# Editing a minibinder against a DUF402 protein

The surface at stake on this DUF402 domain-containing protein from Chloroflexota is built mostly from beta strands. It is rich in aromatic side chains, with lysine and arginine among them. An 81-residue minibinder covers it with its own strands and loops.

Target sequence: MPGMNELTIYKCDAHGKVIWQYQGQVSSREGSIIVVISYFNREDTPFQGIVFKTNDRFIETFYTDRWYNMFEIHDREDGHIKGWYCNIGRPAELKGKSGLFYEDLALDLWVTPDGTQQVLDEDEFYALKLDNDTQAQALAGLAQVQEFFYCKFKA

Starting binder: LNVREVPLTPEQDERLWRAADENPDANSPEVRRVVVEVLGLDVDPADIEVSVYRGPFGESIAVLAPDPDEGEITTLYLPRR

Predicted complex (target, then binder):
């Protein structure tokens, strides 16, 4: 049976053009929060001192009212968390029967399992020359997700 | 809604990504000509727009092209093999 729990995730650029897409299985949908499970479908890929392995499990949290998402990445073999990759972008939108769209604004946060944070692609973000309101919303989104992880690791 | 995934053959993938890697501007006339030729599109290269995405989870080419059967613009989504 085609899964009513399957979504196509559409990553769009700042102009709304689809630049990346993939399938994911909805794990939960409550209010403004949509959690999707997907599996890395590329060959082993080095990233920031770790390796994304084929079939690593991504637990992806999308928000329809926040300017970020969070991808929690689990090793395919033992399930340990490799880190969190957070895209800064416009809130997700459900469109059509089974599409989830978000506009990526180039800015990302990488968080290692020990809580160390690294902001990625700031130069690309400023090169977009976003209007002031959009830029302020994106920077506020980054600050919000940074604060979430600071609080998570301060305990 | 008007996004169509077009899986590439190994030959198409190699030719398209060579053009993208050799040209700093993915929307240059040279890249657009290669896209039209490799995909066999029935459109003028001047009428398409090409974007390249390179992210930590993969790479793709997006082509905005007139769809002669639909009379509207379709995004051709070309994930890298």
């Amino acid at each position: 049976m085609p899964g009513m729990n399957e979504l196509t995730i559409y990553k769009c650029d700042a102009h709304g053009k689809v630049i990346w897409q993939y399938q994911g299985q909805v794990s939960s949908r409550e209010g403004s929060i949509i959690v999707v499970i997907s599996y890395f479908n590329r060959e082993d890929t080095p990233f920031q001192g770790i390796v994304f392995k084929t079939n690593d499990r991504f637990i992806e949290t999308f928000y329809t009212d926040r300017w970020y998402n969070m991808f929690e990445i689990h090793d395919r073999e033992d399930g340990h968390i490799k880190g969190w990759y957070c895209n800064i972008g416009r809130p997700a939108e459900l469109k059509g029967k089974s599409g989830l769209f978000y506009e990526d604004l180039a800015l990302d946060l990488w968080v290692t399992p020990d809580g160390t944070q690294q902001v990625l692609d700031e130069d690309e973000f400023y090169a977009l020359k976003l209007d002031n309101d959009t830029q302020a919303q994106a920077l506020a989104g980054l600050a919000q997700v940074q604060e979430f992880f600071y609080c998570k690791f301060k305990a | 809604l008007n996004v169509r995934e077009v899986p590439l053959t190994p030959e198409q993938d190699e030719r398209l990504w060579r053009a993208a890697d050799e040209n700093p501007d993915a929307n240059s006339p040279e890249v657009r000509r290669v896209v039209v030729e490799v995909l066999g599109l029935d459109v003028d290269p001047a009428d398409i727009e090409v974007s390249v995405y390179r992210g930590p989870f993969g790479e793709s080419i997006a082509v905005l092209a007139p769809d002669p059967d639909e009379g509207e613009i379709t995004t051709l989504y070309l994930p890298r093999r």

All structures here are computed, as is every verdict on whether an edit strengthens, weakens or preserves binding; nothing is measured. Each round edits the working design, the best so far, and is compared with it.

## Round 1: Arg4Glu, Thr74Arg and Tyr77Phe

This trio is predicted to enhance affinity. In the binder's fourth strand, Tyr77 lies against target Ile19, Trp20 and Gln21 and hydrogen-bonds to the Gln21 backbone. Phenylalanine gives up that bond but stays against Trp20 and Gln21, suggesting that the hydroxyl is dispensable. Binder positions 4 and 74 make no steady target contact before or after, and the contacts do not explain the gain. All three edits enter the working design.

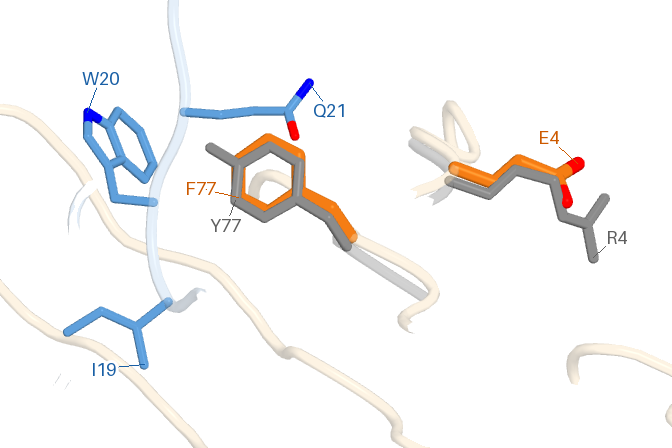
Tyr77Phe and Arg4Glu with target Ile19, Trp20 and Gln21, showing old side chains in gray, new ones in orange and target residues in blue. Each close-up shows one of several predicted models, with close polar atoms joined by dashes; the discussion ignores those that don't recur across predictions.

## Round 2: Gly58Val and Phe77Gln

The variant is predicted to bind far worse. In the binder's third strand, Val58 meets target Trp20, which glycine only grazed. Gln77 keeps Trp20 and restores the backbone bond to Gln21. Some new contacts appear elsewhere, but binder Ser60 and Arg80 lose their hydrogen bonds to target Ile19 and Arg42, and binder Val3 leaves Tyr10. Added bulk at 58 or the missing ring at 77 may unsettle the fit. Neither edit stays.

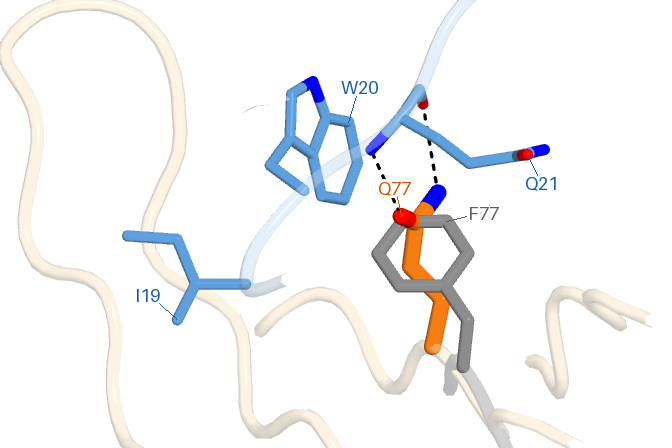
Phe77Gln beside target Ile19, Trp20 and Gln21.

## Round 3: Leu1Tyr, Val3Arg and Glu49Lys

With these edits, the binder is expected to attach much less firmly, and it cannot be placed reliably on the target. In the working design, Leu1 brushes target Phe101, first-strand Val3 rests on Tyr10 and Val18, and second-strand Glu49 forms a salt bridge with Lys17. Putting a charge on a hydrophobic patch and lysine opposite lysine are both plausible liabilities. The edits are dropped.

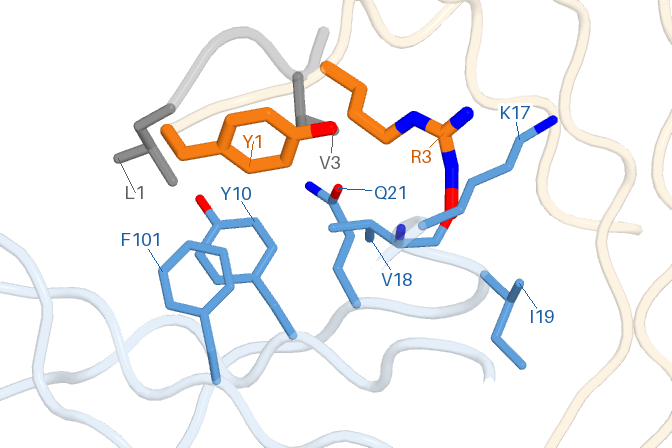
Val3Arg and Leu1Tyr with target residues including Tyr10, Val18 and Phe101.

## Round 4: Ser60Tyr and Thr75Leu

Predicted recognition of the target is far poorer than in the working design, with no dependable binding geometry. Binder Ser60, in the third strand, sits against target Trp20 and hydrogen-bonds to the Ile19 backbone. Tyrosine also has a hydroxyl, but at the end of a ring that may not fit here. Binder Thr75 only skims target Val18. Both original residues remain.

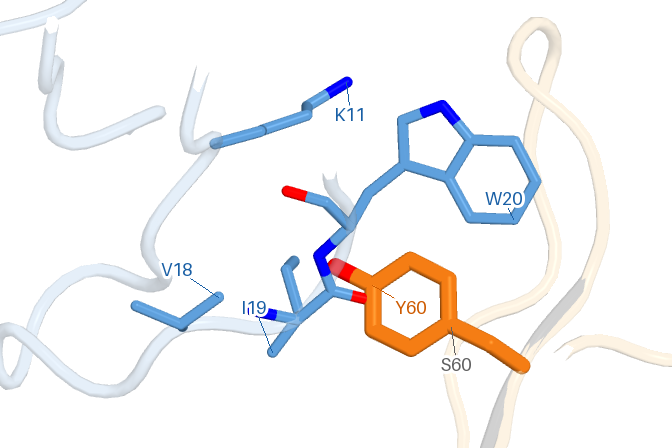
Ser60Tyr, laid onto the earlier design's pose, with target Lys11, Val18, Ile19 and Trp20.

## Round 5: Tyr53Phe and Phe57Leu

Computed binding is far worse, and the docking is uncertain. Binder Tyr53, in the second strand, touches target Lys11, Ile19 and Trp20 and hydrogen-bonds to Lys11, a bond phenylalanine's side chain cannot make. Binder Phe57 reaches from a loop into an aromatic pocket of target Phe40, Phe52, Phe58, Phe71 and Tyr85. Leucine is hydrophobic too, but smaller and without a flat face. Either loss could matter, and the pair is discarded.

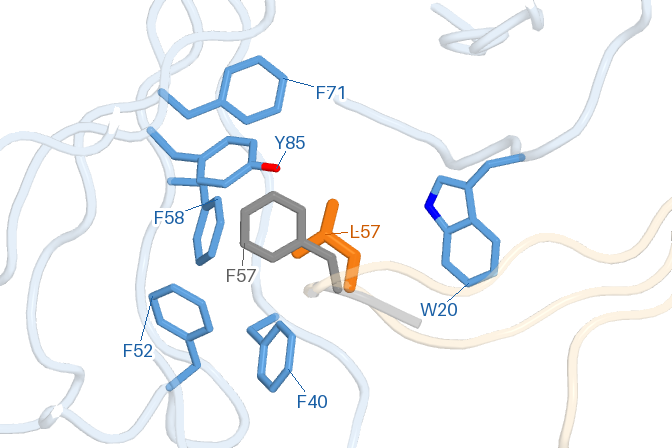
Phe57Leu, laid onto the earlier design's pose, among target Phe40, Phe52, Phe58, Phe71 and Tyr85.

## Round 6: Glu59Met, Ser60Ile and Arg81Leu

Predicted affinity falls sharply, again without a trustworthy placement. Binder Glu59 and Arg81 have only glancing contact with target Trp20 and Arg42, respectively. Ile60 is bulkier than serine and has no hydroxyl to offer the target's Ile19 backbone. Together with round 4, this suggests that position 60 needs to stay small, though accompanying edits cloud both tests. Nothing carries forward.

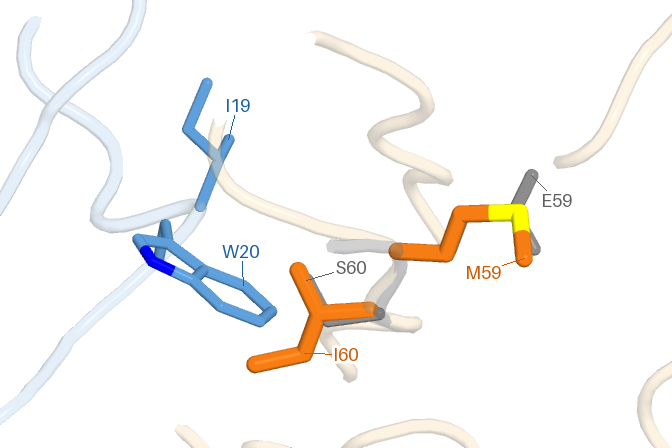
Ser60Ile and Glu59Met, laid onto the earlier design's pose, near target Ile19 and Trp20.

## Round 7: Glu49Gln and Ser51Glu

This pair is predicted to reduce affinity greatly. Both positions face target Lys17 from the binder's second strand. Gln49 trades a salt bridge for a hydrogen bond, while Glu51 trades serine's hydrogen bond for a salt bridge. The relocated negative charge also comes close to target Asp13, so repulsion may offset its attraction to the lysine. The working design is unchanged.

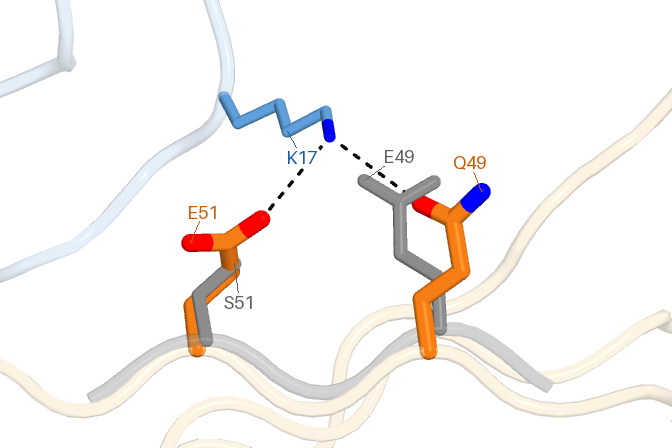
Ser51Glu and Glu49Gln around target Lys17.

## Round 8: Leu1Ile and Ser51Ile

The variant binds better in the prediction. At the binder's N-terminus, Ile1 settles against target Tyr10 and Phe101, where leucine merely brushed Phe101. Ile51 gives up the hydrogen bond to target Lys17 and lies against both Lys17 and Ile19. Lysine has a long hydrocarbon stem, so a nonpolar neighbor can suit it without bringing charge near Asp13. Either new contact could account for the gain, and both edits are kept.

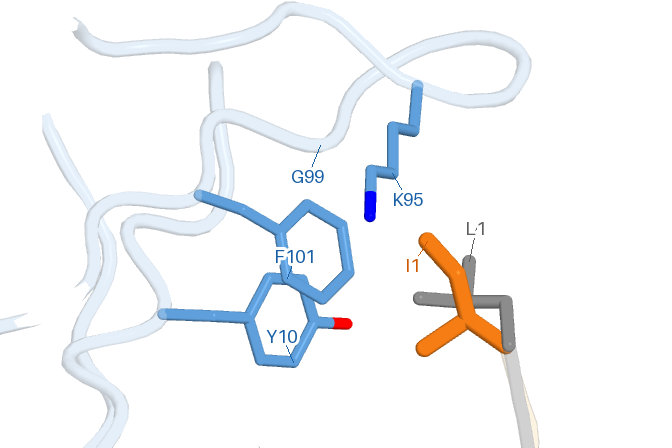
Leu1Ile with target Tyr10, Lys95, Gly99 and Phe101.

## Round 9: Phe57Ile and Arg80Lys

Carrying these edits, the binder is expected to hold on far less firmly, and no convincing complex emerges. Binder Arg80, in the C-terminal loop, hydrogen-bonds to target Arg42 through its backbone, which lysine could do too. That makes Ile57 the likelier problem, since a short, branched side chain probably fills the aromatic pocket poorly. Both edits are set aside.

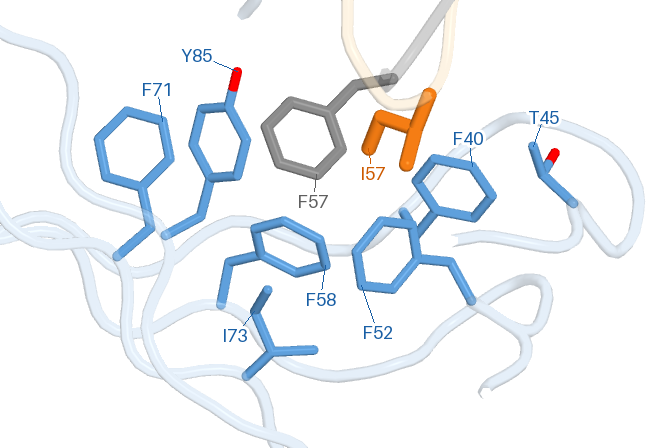
Phe57Ile, laid onto the earlier design's pose, with target residues including Phe40, Phe52, Phe58, Phe71 and Tyr85.

## Round 10: Val3Ala and Leu64Arg

Modelled recognition is poorer than in the working design. Binder Ala3 loses valine's contacts with target Tyr10 and Val18, although binder Ile1 and Phe77 now reach Val18. In the third strand, Arg64 lies along target Lys17 as leucine did, but puts two positive charges close together. Lost packing and repulsion may both contribute. Neither edit is adopted.

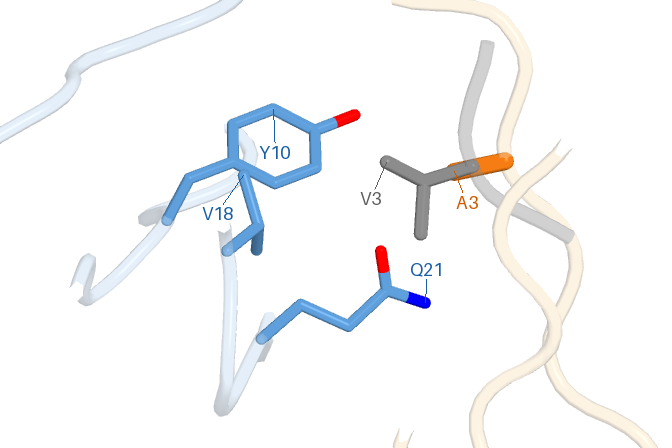
Val3Ala facing target Tyr10, Val18 and Gln21.

## Round 11: Ile1Met and Ala65Leu

Predicted binding is about the same. Binder Met1 keeps target Phe101 and exchanges Tyr10 for Val18, so this end of the interface seems to accept more than one aliphatic shape. Binder position 65 has no lasting target contact with either side chain. With no clear gain, the working design stays as it is.

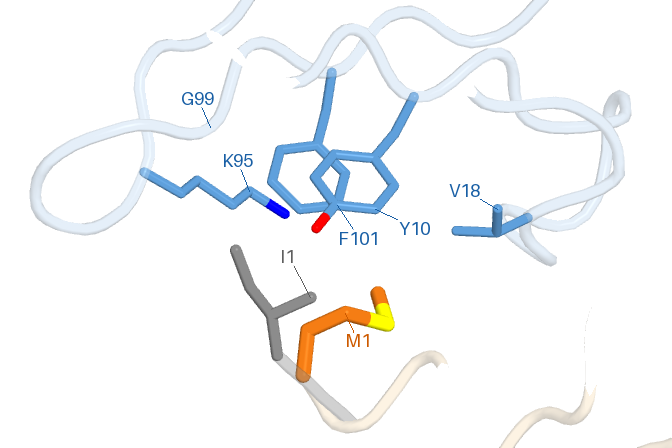
Ile1Met with target residues including Tyr10, Val18 and Phe101.

## Round 12: Val3Phe and Leu64Asp

Computed affinity drops relative to the working design. Binder Phe3 keeps target Tyr10 and Val18 and extends to Gln21, which also gains a hydrogen bond from binder Glu5. However, binder Ile1 loses Tyr10, perhaps displaced by the ring. Asp64 replaces leucine's nonpolar contact with a salt bridge to target Lys17. Such a bridge may not repay the cost of stripping water from its charges. The pair is dropped.

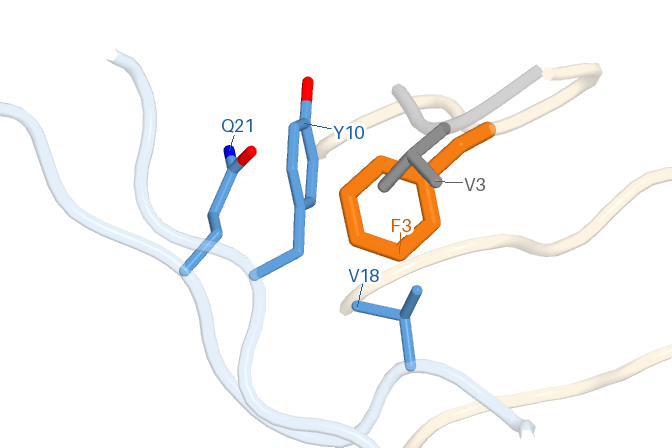
Val3Phe beside target Tyr10, Val18 and Gln21.

## Round 13: Leu64Ile and Asp69Glu

These edits are predicted to enhance affinity. Ile64 preserves the nonpolar contact with target Lys17, and binder Ile1 picks up target Lys95. Binder position 69, in a loop, has no steady target contact in either form. Isoleucine generally favors beta strands, which may help at 64, but the contacts alone say little about the gain. Both edits join the working design.

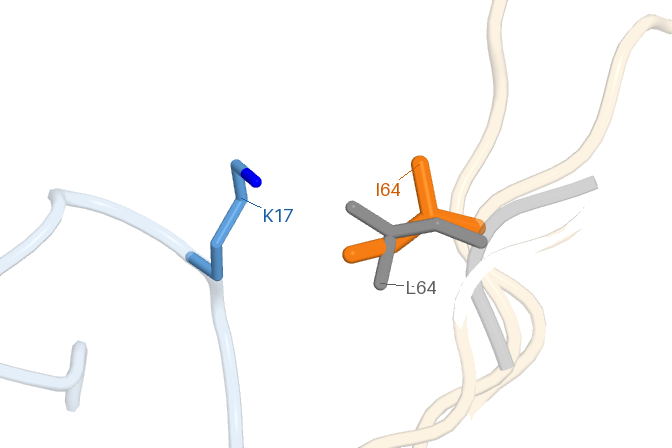
Leu64Ile next to target Lys17.

## Round 14: Phe57Leu and Glu59Phe

The variant is predicted to bind far worse, and it docks differently. Binder Leu57 leaves the aromatic pocket for target Ala14, His15, Leu128 and Leu130, forming a backbone-to-backbone hydrogen bond with Ala14. Binder Phe59 bonds likewise with His15, whereas glutamate only grazed Trp20. The shift fits the idea that Phe57 anchors the original arrangement. Neither edit is retained.

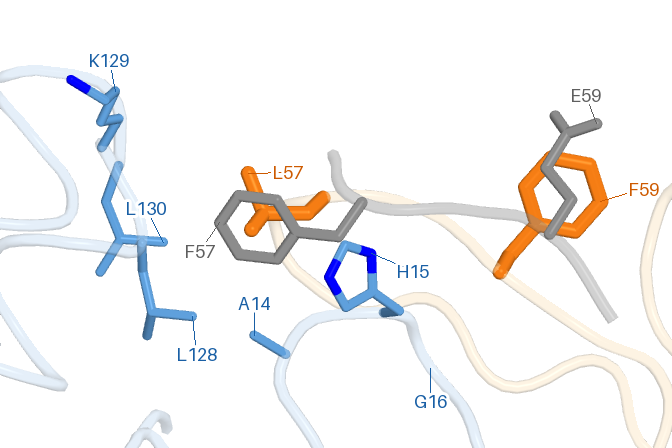
Phe57Leu and Glu59Phe, with the old binder laid onto the new pose, near target Ala14, His15, Leu128 and Leu130.

## Round 15: Tyr53Phe, Phe57Glu and Phe77Tyr

Attachment is expected to be much weaker, and the binder's position is unresolved. Binder position 53 again loses the hydroxyl suited to target Lys11, while 77, beside target Ile19, Trp20 and Gln21, returns to its starting tyrosine. Glu57 is the harshest change chemically: in the original arrangement it would bury a charge among aromatic rings. All three edits are discarded.

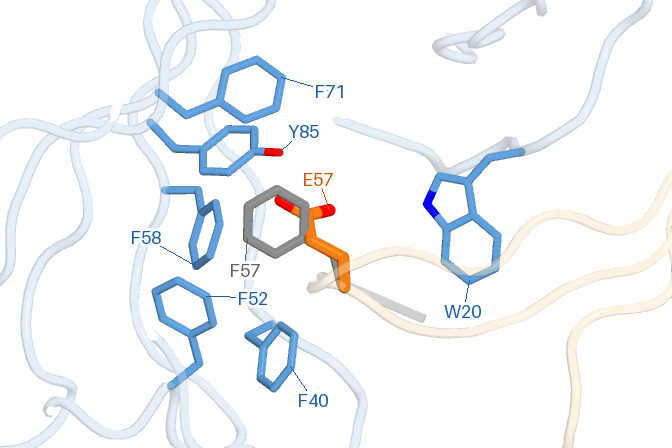
Phe57Glu, laid onto the earlier design's pose, among target Phe40, Phe52, Phe58, Phe71 and Tyr85.

## Round 16: Pro56Phe and Phe57Ile

Predicted recognition is far poorer than in the working design. Binder Pro56 rests on target Phe47 and Tyr85; Phe56 keeps those and adds Phe52 and Phe58. Ile57 sits outside the pocket against target Trp20, which binder Pro79 now also touches. The relocated ring misses Phe40 and Phe71, so it seems an incomplete substitute, and losing proline may loosen the loop. The edits are not kept.

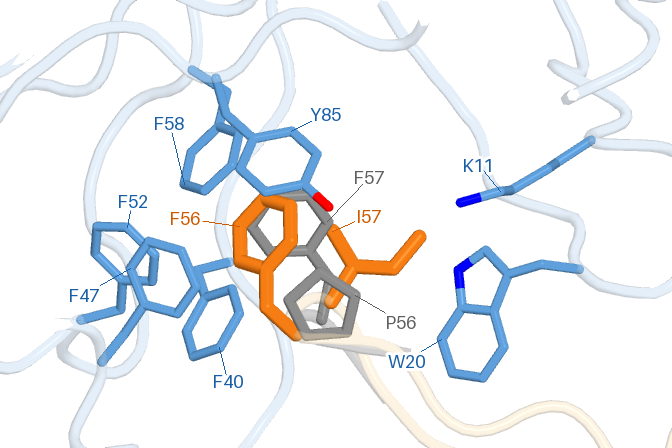
Phe57Ile and Pro56Phe with target residues including Trp20, Phe47, Phe52, Phe58 and Tyr85.

## The final design

The best design overall comes from round 13 and carries Leu1Ile, Arg4Glu, Ser51Ile, Leu64Ile, Asp69Glu, Thr74Arg and Tyr77Phe. It is predicted to bind far better than the start, with a confidently modelled interface.

Final binder: INVEEVPLTPEQDERLWRAADENPDANSPEVRRVVVEVLGLDVDPADIEVIVYRGPFGESIAVIAPDPEEGEIRTLFLPRR

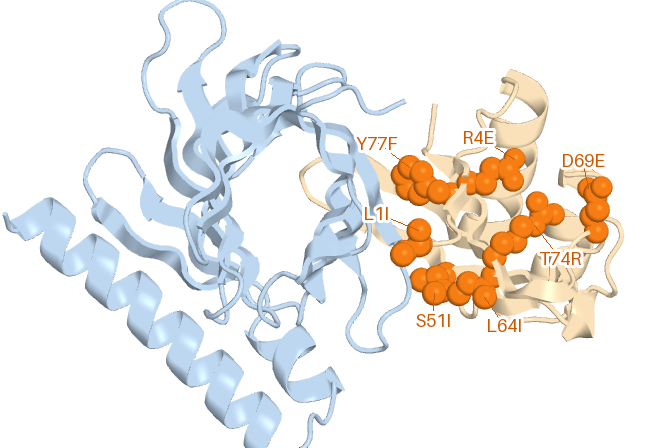
The final complex, with the target in pale blue, the binder in pale orange and side chains that differ from the start as orange spheres.

## What this target wants

The predictions most consistently favor phenylalanine at binder position 57, filling the pocket of target Phe40, Phe52, Phe58, Phe71 and Tyr85, with Pro56 alongside. Every variant with leucine, isoleucine or glutamate at 57 fares far worse, although, as everywhere here, no edit is tested alone.

Along target Ile19, Trp20 and Gln21, they favor a ring at binder position 77, a small Ser60 bonding to the Ile19 backbone, and Tyr53 bonding to target Lys11. The binder's Arg80 adds a backbone bond to target Arg42. Around target Lys17, the preferred arrangement is a salt bridge from binder Glu49 plus isoleucines at 51 and 64. At the binder's N-terminus, it is isoleucine or methionine at 1 against target Phe101, and valine at 3 against Tyr10 and Val18.

The predictions argue against bulk at binder position 60, a much smaller or larger residue at 3, positive charge facing target Lys17, and acidic residues at binder positions 51 or 64, even when they form a salt bridge.